Antibody Fv variants against a YcfA family protein

The target is a YcfA family protein: MKLPVLKAKDVIATLEKLGFQVDHVTGSHYIMRHPDGRRAVVPCHANKDVKQGVLRSIIRQAGINLEEFKKLV

The starting Fv, numbered sequentially along each chain: VH: QVQLVESGGGVVRPGRSLRLSCAASGFTFSDYEMNWVRQAPGKGLEWVAYIMFTGRLIYYRDSVKGRFTISRDDSKNTLYLQMNSLRTEDTAVYYCARQDGYSSDDEDGELGLRVWGLGTTVTVSS VL: DIVMTQSPLSLSVTPGEPASISCRSSQSLVDIDGDNFLDWYLQKPGHSPQLLIYLASNRASGVPDRFSGSGSGTEYTLKISRVEAEDVGVYYCMQTFQAPLTFGQGTKLEIK

Structure prediction before any mutation:
Amino acid sequence: MKLPVLKAKDVIATLEKLGFQVDHVTGSHYIMRHPDGRRAVVPCHANKDVKQGVLRSIIRQAGINLEEFKKLV
Amino acid sequence: QVQLVESGGGVVRPGRSLRLSCAASGFTFSDYEMNWVRQAPGKGLEWVAYIMFTGRLIYYRDSVKGRFTISRDDSKNTLYLQMNSLRTEDTAVYYCARQDGYSSDDEDGELGLRVWGLGTTVTVSS
Amino acid sequence: DIVMTQSPLSLSVTPGEPASISCRSSQSLVDIDGDNFLDWYLQKPGHSPQLLIYLASNRASGVPDRFSGSGSGTEYTLKISRVEAEDVGVYYCMQTFQAPLTFGQGTKLEIK
């Protein structure tokens, strides 16, 4: 089960397709919120790929599996 | 040659409008968050506005909300500040600044407002 | 809004002597990762501001090692171990923890 290699902007765009919206930024983290109460935290690495462990956490926070996430990338 | 160049300043009467531009070069503009910071004559630095690299998140200082609009056009590598209903207290040098993002332990990236323009002067007087 | 309070507001320093500037925030600038979102900037006479220190203690590229930052939570310090003539200008702290971003009042450093 291989995680994709994505930049922060790609992760944010994918979460927006799932109905999340950027709510605010605190420190170096974007806080994304879904109308149903889910939240996801995306680090501000504009020029970098999101680390695999961080991406795995984001997918878990979004409440979907890797295959569903990949389809929306 | 990373560079930011502001333009569009001038002398105007209260109630008028100006549009500031900040032309970016030497880096991938669409990857960076951008800020406007101003400095009134003889005074300290004052943050004015922020725009996320996607443009989806925007913040203003309270004293300019509803009068100023920050925007970006990534196809032109340009940041804008539309300033409406100008007041004498808006008189300042306006800087654009690139905000660098968080970096990992293994990267040579740095945070903060790392790149600043030379500023453009706005004078609002009767 | 997070209020940033600098002291002193001006310094007059003999070349070669140390200088110290403090900055206090009205609330903690520490995020969930333990990083302190406090920057230091220098504005030399007639110039744009330049970044000196980010995340309280990290020196920006090209900044001499005589500059150091420390502190956490609500209390931060910029130190210059041996002041040089080129260090003249106004020093600002700024919190980058949350909007609105806010600067301290500035500390003017002059050479005796």

All structures and binding changes described here are computational predictions, not experimental observations.

For tyrosine in place of heavy-chain Gly101, in CDR-H3, the predicted outcome is a loss of affinity. Neither this candidate nor the starting design can be placed reliably on the target, so there are no contacts to explain the drop. The starting design remains the template, the best design so far and the one that receives the next mutation.

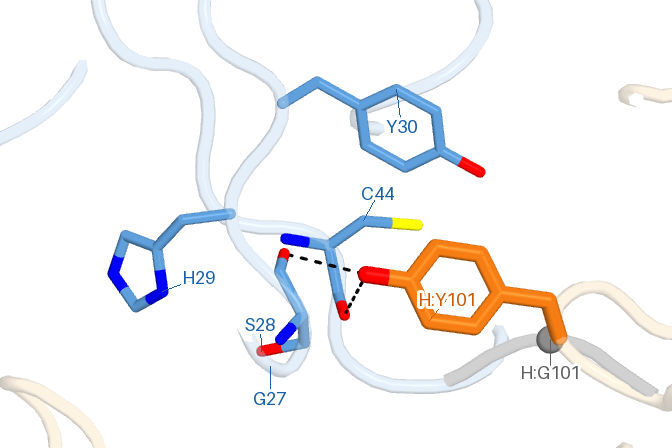
Tyrosine (orange) in place of heavy-chain Gly101 (gray), with the old binder laid onto the new pose and target Gly27 to Tyr30 and Cys44 in blue. Each close-up shows one of several predicted models, with close polar atoms joined by dashes; the text follows the consensus of the predictions, so the two can differ.

The candidate with leucine in place of light-chain Phe97 is predicted to outbind the template. The complex now has a well-defined arrangement, in which this CDR-L3 leucine rests against target Thr26 and shares a backbone-to-backbone hydrogen bond with target Gly27. The smaller side chain may let the two loops approach closely enough to pair. This candidate becomes the template.

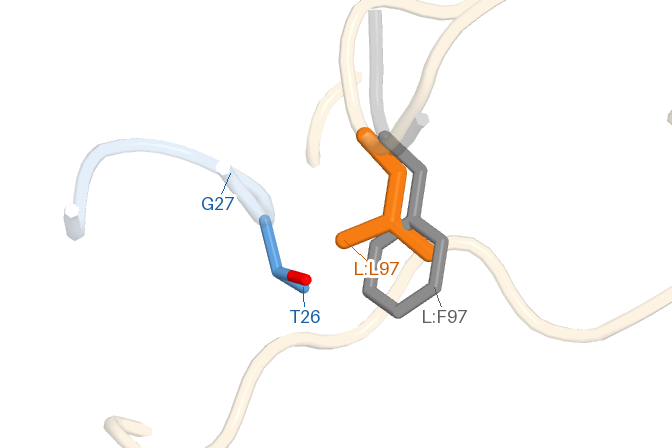
Leucine in place of light-chain Phe97, beside target Thr26 and Gly27.

With serine in place of heavy-chain Leu57, the computed binding outlook is strongly negative. This CDR-H2 leucine lies against Val22, His24 and Val25 on a target strand, whereas the serine candidate has no dependable placement. A small polar group is probably a poor cover for that largely nonpolar patch. Leucine stays.

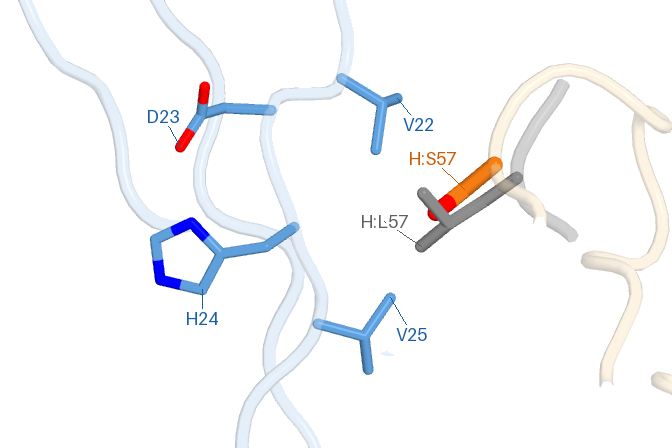
Serine in place of heavy-chain Leu57, with target Val22 to Val25.

For aspartate in place of heavy-chain Ser103, the prediction is essentially no change in affinity. The CDR-H3 serine has no persistent partner, while aspartate meets target His45 and Lys48 and forms a salt bridge with the lysine. Light-chain Leu97 meanwhile loses its packing against target Thr26. The new charge pair may only repay the cost of shedding water, and the mutation is not kept.

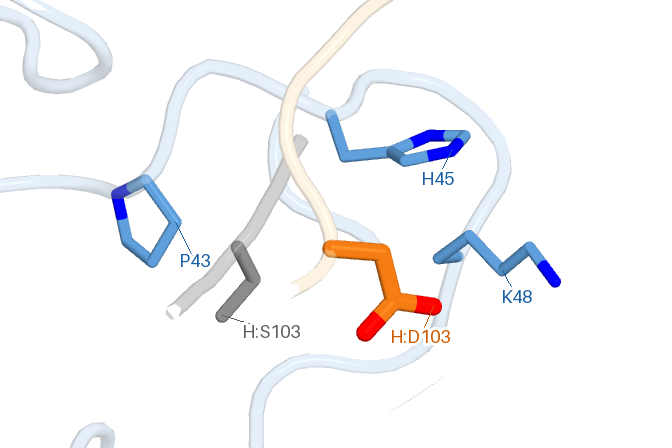
Aspartate in place of heavy-chain Ser103, with target Pro43, His45 and Lys48.

The candidate with glycine in place of heavy-chain Asp106 roughly matches the template in modelled binding. It gives up a CDR-H3 salt bridge to target Lys48 and makes no lasting contact in return, and light-chain Leu97 again eases off target Thr26. That salt bridge seems to be worth little. The template is unchanged.

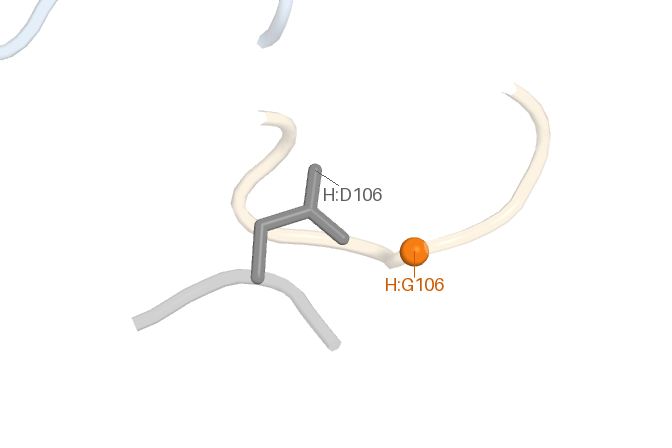
Glycine in place of heavy-chain Asp106, with the old binder laid onto the new pose.

With valine in place of heavy-chain Leu57, the expected effect on binding is negative. Leucine's fit against target Val22, His24 and Val25 gives way to an uncertain arrangement. Valine is nonpolar too, but it is shorter and branches closer to the backbone, so it may not reach across the strand. Leucine is retained.

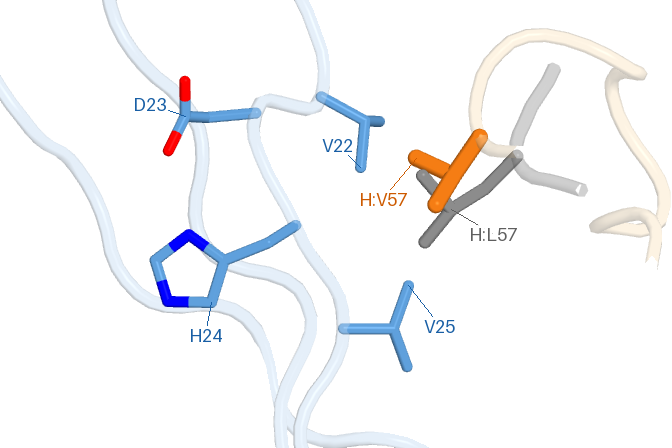
Valine in place of heavy-chain Leu57, with target Val22 to Val25.

For asparagine in place of light-chain Phe37, predicted affinity is about the same. The CDR-L1 ring lies against target Gly27 and Ser28, which asparagine only grazes. Elsewhere, heavy-chain Tyr102 gains a backbone-to-backbone hydrogen bond with target Cys44, and light-chain Leu97 loses its packing against target Thr26. These changes may cancel, and the template keeps phenylalanine.

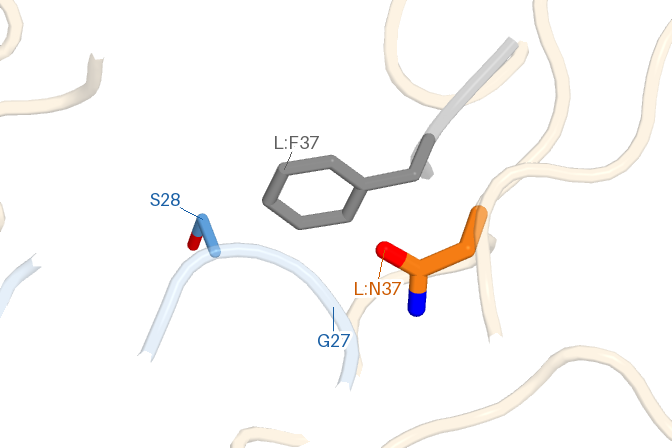
Asparagine in place of light-chain Phe37, beside target Gly27 and Ser28.

The candidate with leucine in place of heavy-chain Met52 is predicted to underperform the template. The CDR-H2 methionine nestles against target Val22 and Tyr30, but with leucine the Fv finds no clear position. Since the two are similar in size and both nonpolar, the site may need methionine's flexible, unbranched chain. The mutation is dropped.

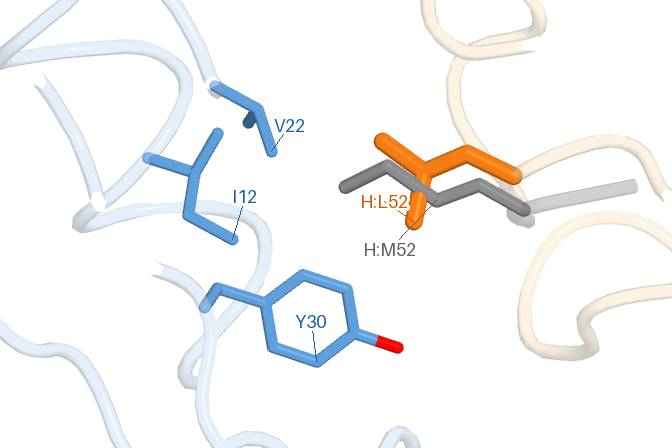
Leucine in place of heavy-chain Met52, with target Ile12, Val22 and Tyr30.

With arginine in place of heavy-chain Phe53, the modelled outlook for binding is much worse. This CDR-H2 ring sits against target Lys9, Tyr30 and Ala46, and no reliable complex emerges with arginine. Losing the aromatic surface and bringing a positive charge near the lysine could both contribute. Phenylalanine stays.

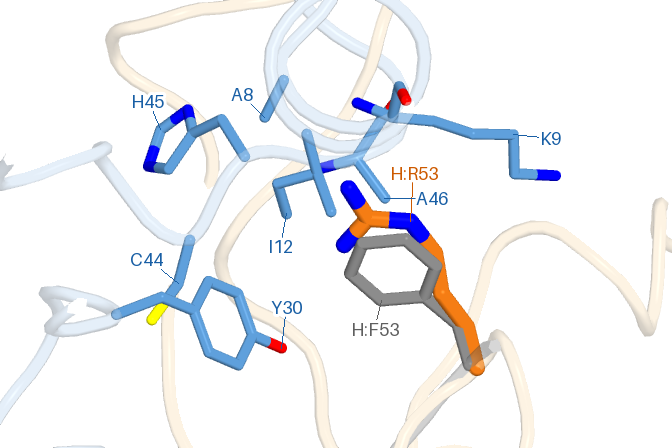
Arginine in place of heavy-chain Phe53, laid onto the earlier design's pose, with target residues including Lys9, Ile12, Tyr30 and Ala46.

For tryptophan in place of light-chain Phe37, the predicted result is lower affinity. Both rings lie against target Gly27 and Ser28, so the contacts do not explain the difference. The larger ring is not carried forward.

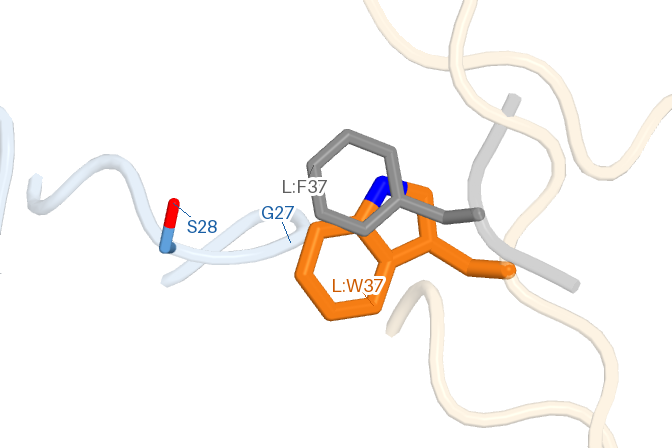
Tryptophan in place of light-chain Phe37, beside target Gly27 and Ser28.

The candidate with glutamine in place of heavy-chain Phe53 falls short of the template in computed binding. Its placement is uncertain, leaving nothing to compare with the ring's contacts to target Lys9, Tyr30 and Ala46. A neutral polar residue costs less than arginine but still costs, suggesting that the nonpolar ring itself matters. The template stands.

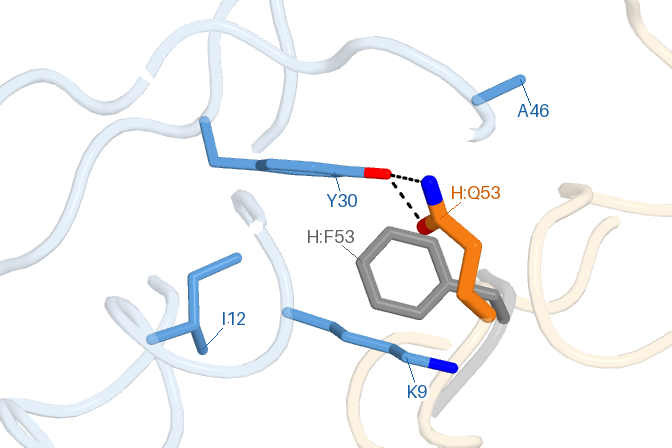
Glutamine in place of heavy-chain Phe53, with target Lys9, Ile12, Tyr30 and Ala46.

With tryptophan in place of heavy-chain Asp106, the predicted binding outlook is neutral. The salt bridge to target Lys48 is exchanged for packing against target Asn47. Aspartate, glycine and tryptophan all fare alike, so this position appears permissive. Aspartate remains.

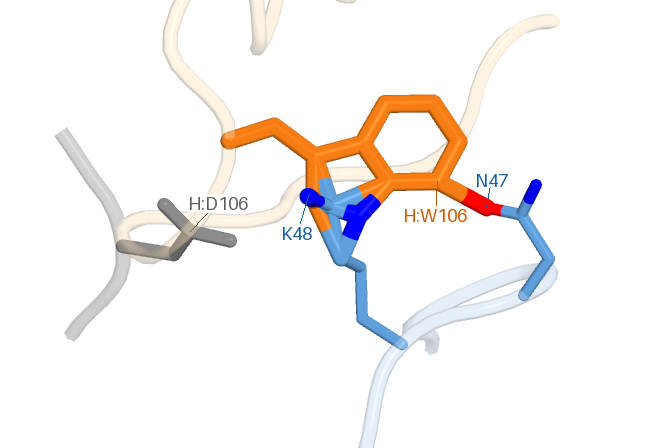
Tryptophan in place of heavy-chain Asp106, near target Asn47 and Lys48, with the old binder laid onto the new pose.

For leucine in place of light-chain Phe37, the computed outcome is a loss of affinity. The ring's contact with target Gly27 and Ser28 gives way to a poorly defined complex. Asparagine is tolerated where leucine and tryptophan are not, so a flat group of modest size may matter more than hydrophobicity. Phenylalanine is kept.

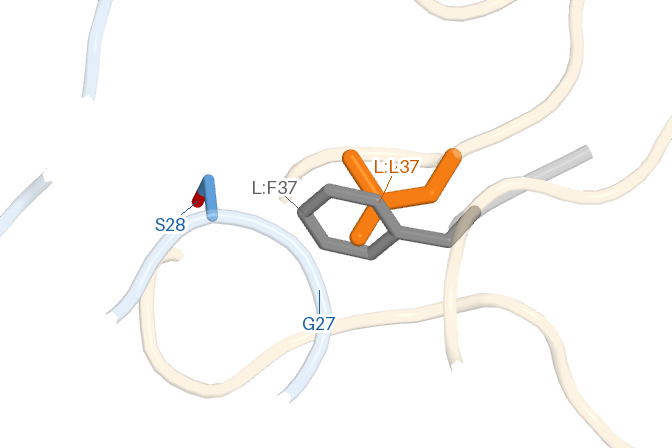
Leucine in place of light-chain Phe37, beside target Gly27 and Ser28.

The candidate with phenylalanine in place of heavy-chain Leu57 is expected to bind far more weakly than the template. It cannot be positioned with any certainty, and the ring may be too bulky for leucine's place against target Val22, His24 and Val25. With serine and valine also worse, the site seems to select for both size and shape. Leucine stays.

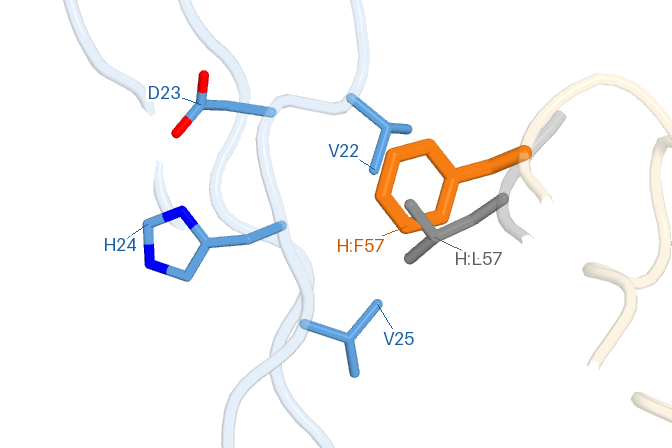
Phenylalanine in place of heavy-chain Leu57, with target Val22 to Val25.

With glutamine in place of light-chain Thr96, the modelled effect on binding is about neutral. Either residue only brushes target Gly27 from CDR-L3, which suggests a peripheral role. Heavy-chain Asp31 picks up a hydrogen bond to target Asn47 without evident benefit, and the mutation is set aside.

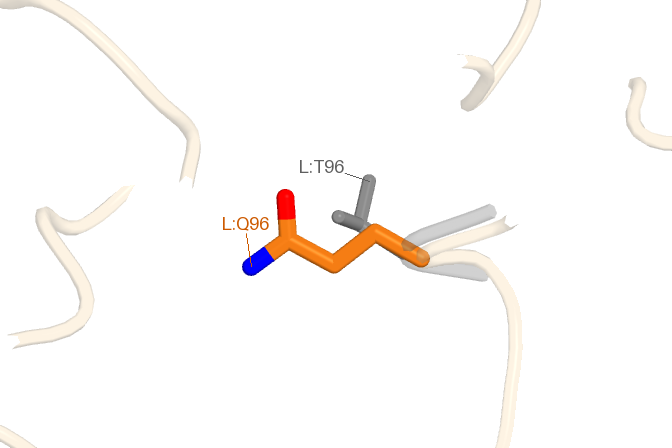
Glutamine in place of light-chain Thr96, with no target residue near enough to be drawn.

For aspartate in place of heavy-chain Glu33, the predicted outcome is a gain of affinity. Both acids hydrogen-bond from CDR-H1 to target Tyr30, and light-chain Leu97 loses its packing against target Thr26, so the contacts alone do not account for the gain. The shorter side chain may hold the same bond with less strain or less loss of freedom. This candidate becomes the template.

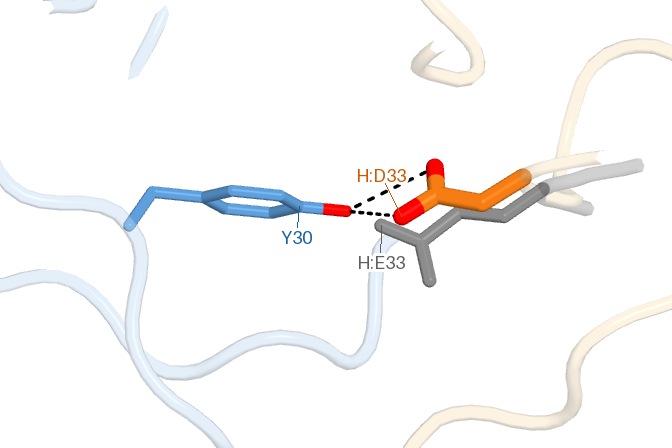
Aspartate in place of heavy-chain Glu33, beside target Tyr30.

The candidate with tyrosine in place of heavy-chain Gly101, made on this template, is predicted to outbind it by a wide margin. Glycine only skims target Cys44 and His45, whereas tyrosine settles against target Ser28 and Cys44 and makes a backbone hydrogen bond to His45. Heavy-chain Tyr102 and Ser103 gain backbone hydrogen bonds to the same histidine, and the serine also packs against it.

This same mutation is unfavorable in the starting design. Plausibly the ring can brace CDR-H3 only once the rest of the Fv is seated, though nothing separates the parts that light-chain Leu97 and heavy-chain Asp33 play in that reversal. The tyrosine joins the template.

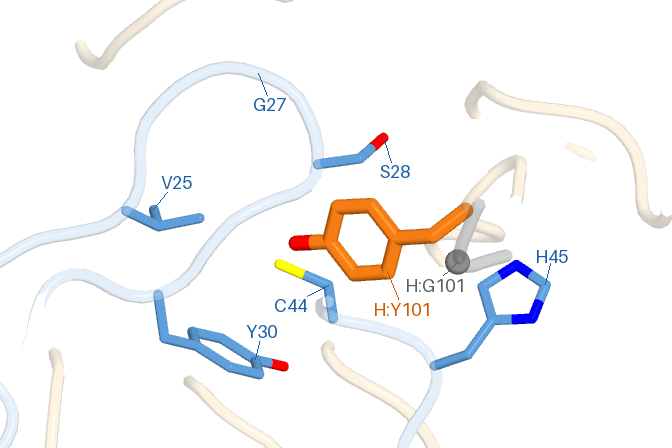
Tyrosine in place of heavy-chain Gly101, with target Val25, Gly27, Ser28, Tyr30, Cys44 and His45.

With arginine in place of heavy-chain Gln99, the computed binding outlook is neutral. The CDR-H3 glutamine has no stable contact with the target, while arginine hydrogen-bonds to the backbone of target Gly27. Heavy-chain Asp108, however, loses its salt bridge to target Lys48, which may offset the new bond. Glutamine is retained.

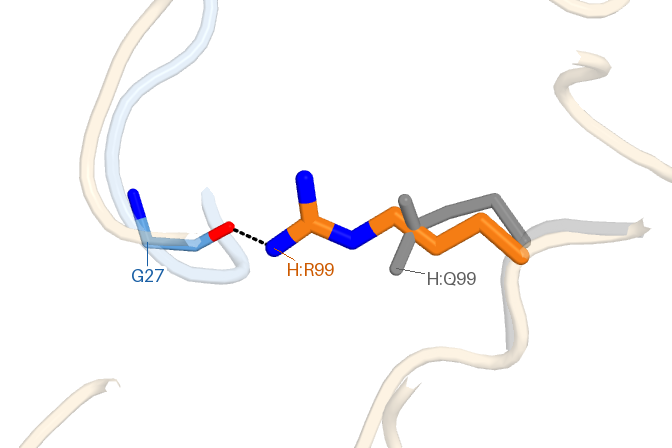
Arginine in place of heavy-chain Gln99, beside target Gly27.

The best design overall has leucine in place of light-chain Phe97, aspartate in place of heavy-chain Glu33 and tyrosine in place of heavy-chain Gly101. It ranks far above the starting design in predicted binding, and its interface is modelled with confidence.

Its sequence is: VH: QVQLVESGGGVVRPGRSLRLSCAASGFTFSDYDMNWVRQAPGKGLEWVAYIMFTGRLIYYRDSVKGRFTISRDDSKNTLYLQMNSLRTEDTAVYYCARQDYYSSDDEDGELGLRVWGLGTTVTVSS VL: DIVMTQSPLSLSVTPGEPASISCRSSQSLVDIDGDNFLDWYLQKPGHSPQLLIYLASNRASGVPDRFSGSGSGTEYTLKISRVEAEDVGVYYCMQTLQAPLTFGQGTKLEIK

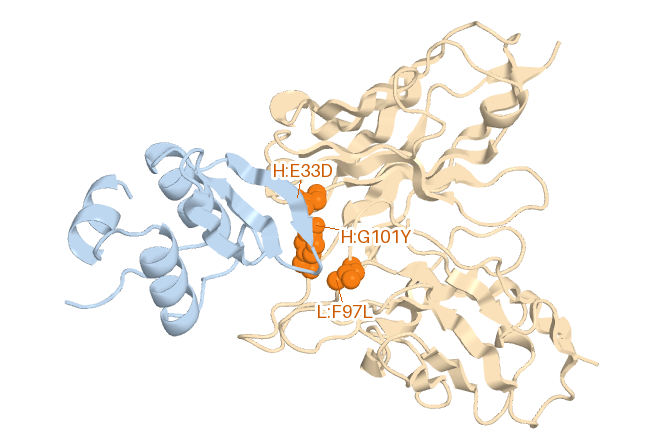
The whole final complex, with the target pale blue, the binder pale orange and the side chains that differ from the start as orange spheres.

The predictions favor a closely fitted nonpolar surface on heavy-chain CDR-H2. That means flexible Met52 against target Val22 and Tyr30, aromatic Phe53 against target Lys9, Ile12, Tyr30 and Ala46, and medium-sized Leu57 along the target strand from Val22 to Val25. Heavy-chain Tyr50 and Tyr59 also meet that strand, and heavy-chain Asp31 and Arg56 form salt bridges with target Lys9 and Glu16, respectively, although no candidate tests these four.

Around that core, the predictions favor a short acid at heavy-chain position 33 to hydrogen-bond with target Tyr30, and leucine at light-chain position 97, whose backbone bonds to target Thr26 and Gly27. With those present, they strongly favor tyrosine at heavy-chain position 101, lying against target Ser28 and Cys44 while the CDR-H3 backbone engages target His45. Light-chain position 37 does about equally well with phenylalanine or asparagine.

The mutations tried at heavy-chain positions 99, 103 and 106 and light-chain position 96 barely alter predicted affinity, even when they add a hydrogen bond or salt bridge. What the predictions argue against is a polar or positively charged residue at heavy-chain position 53, a smaller or bulkier one at heavy-chain position 57, branched leucine at heavy-chain position 52, and leucine or tryptophan at light-chain position 37.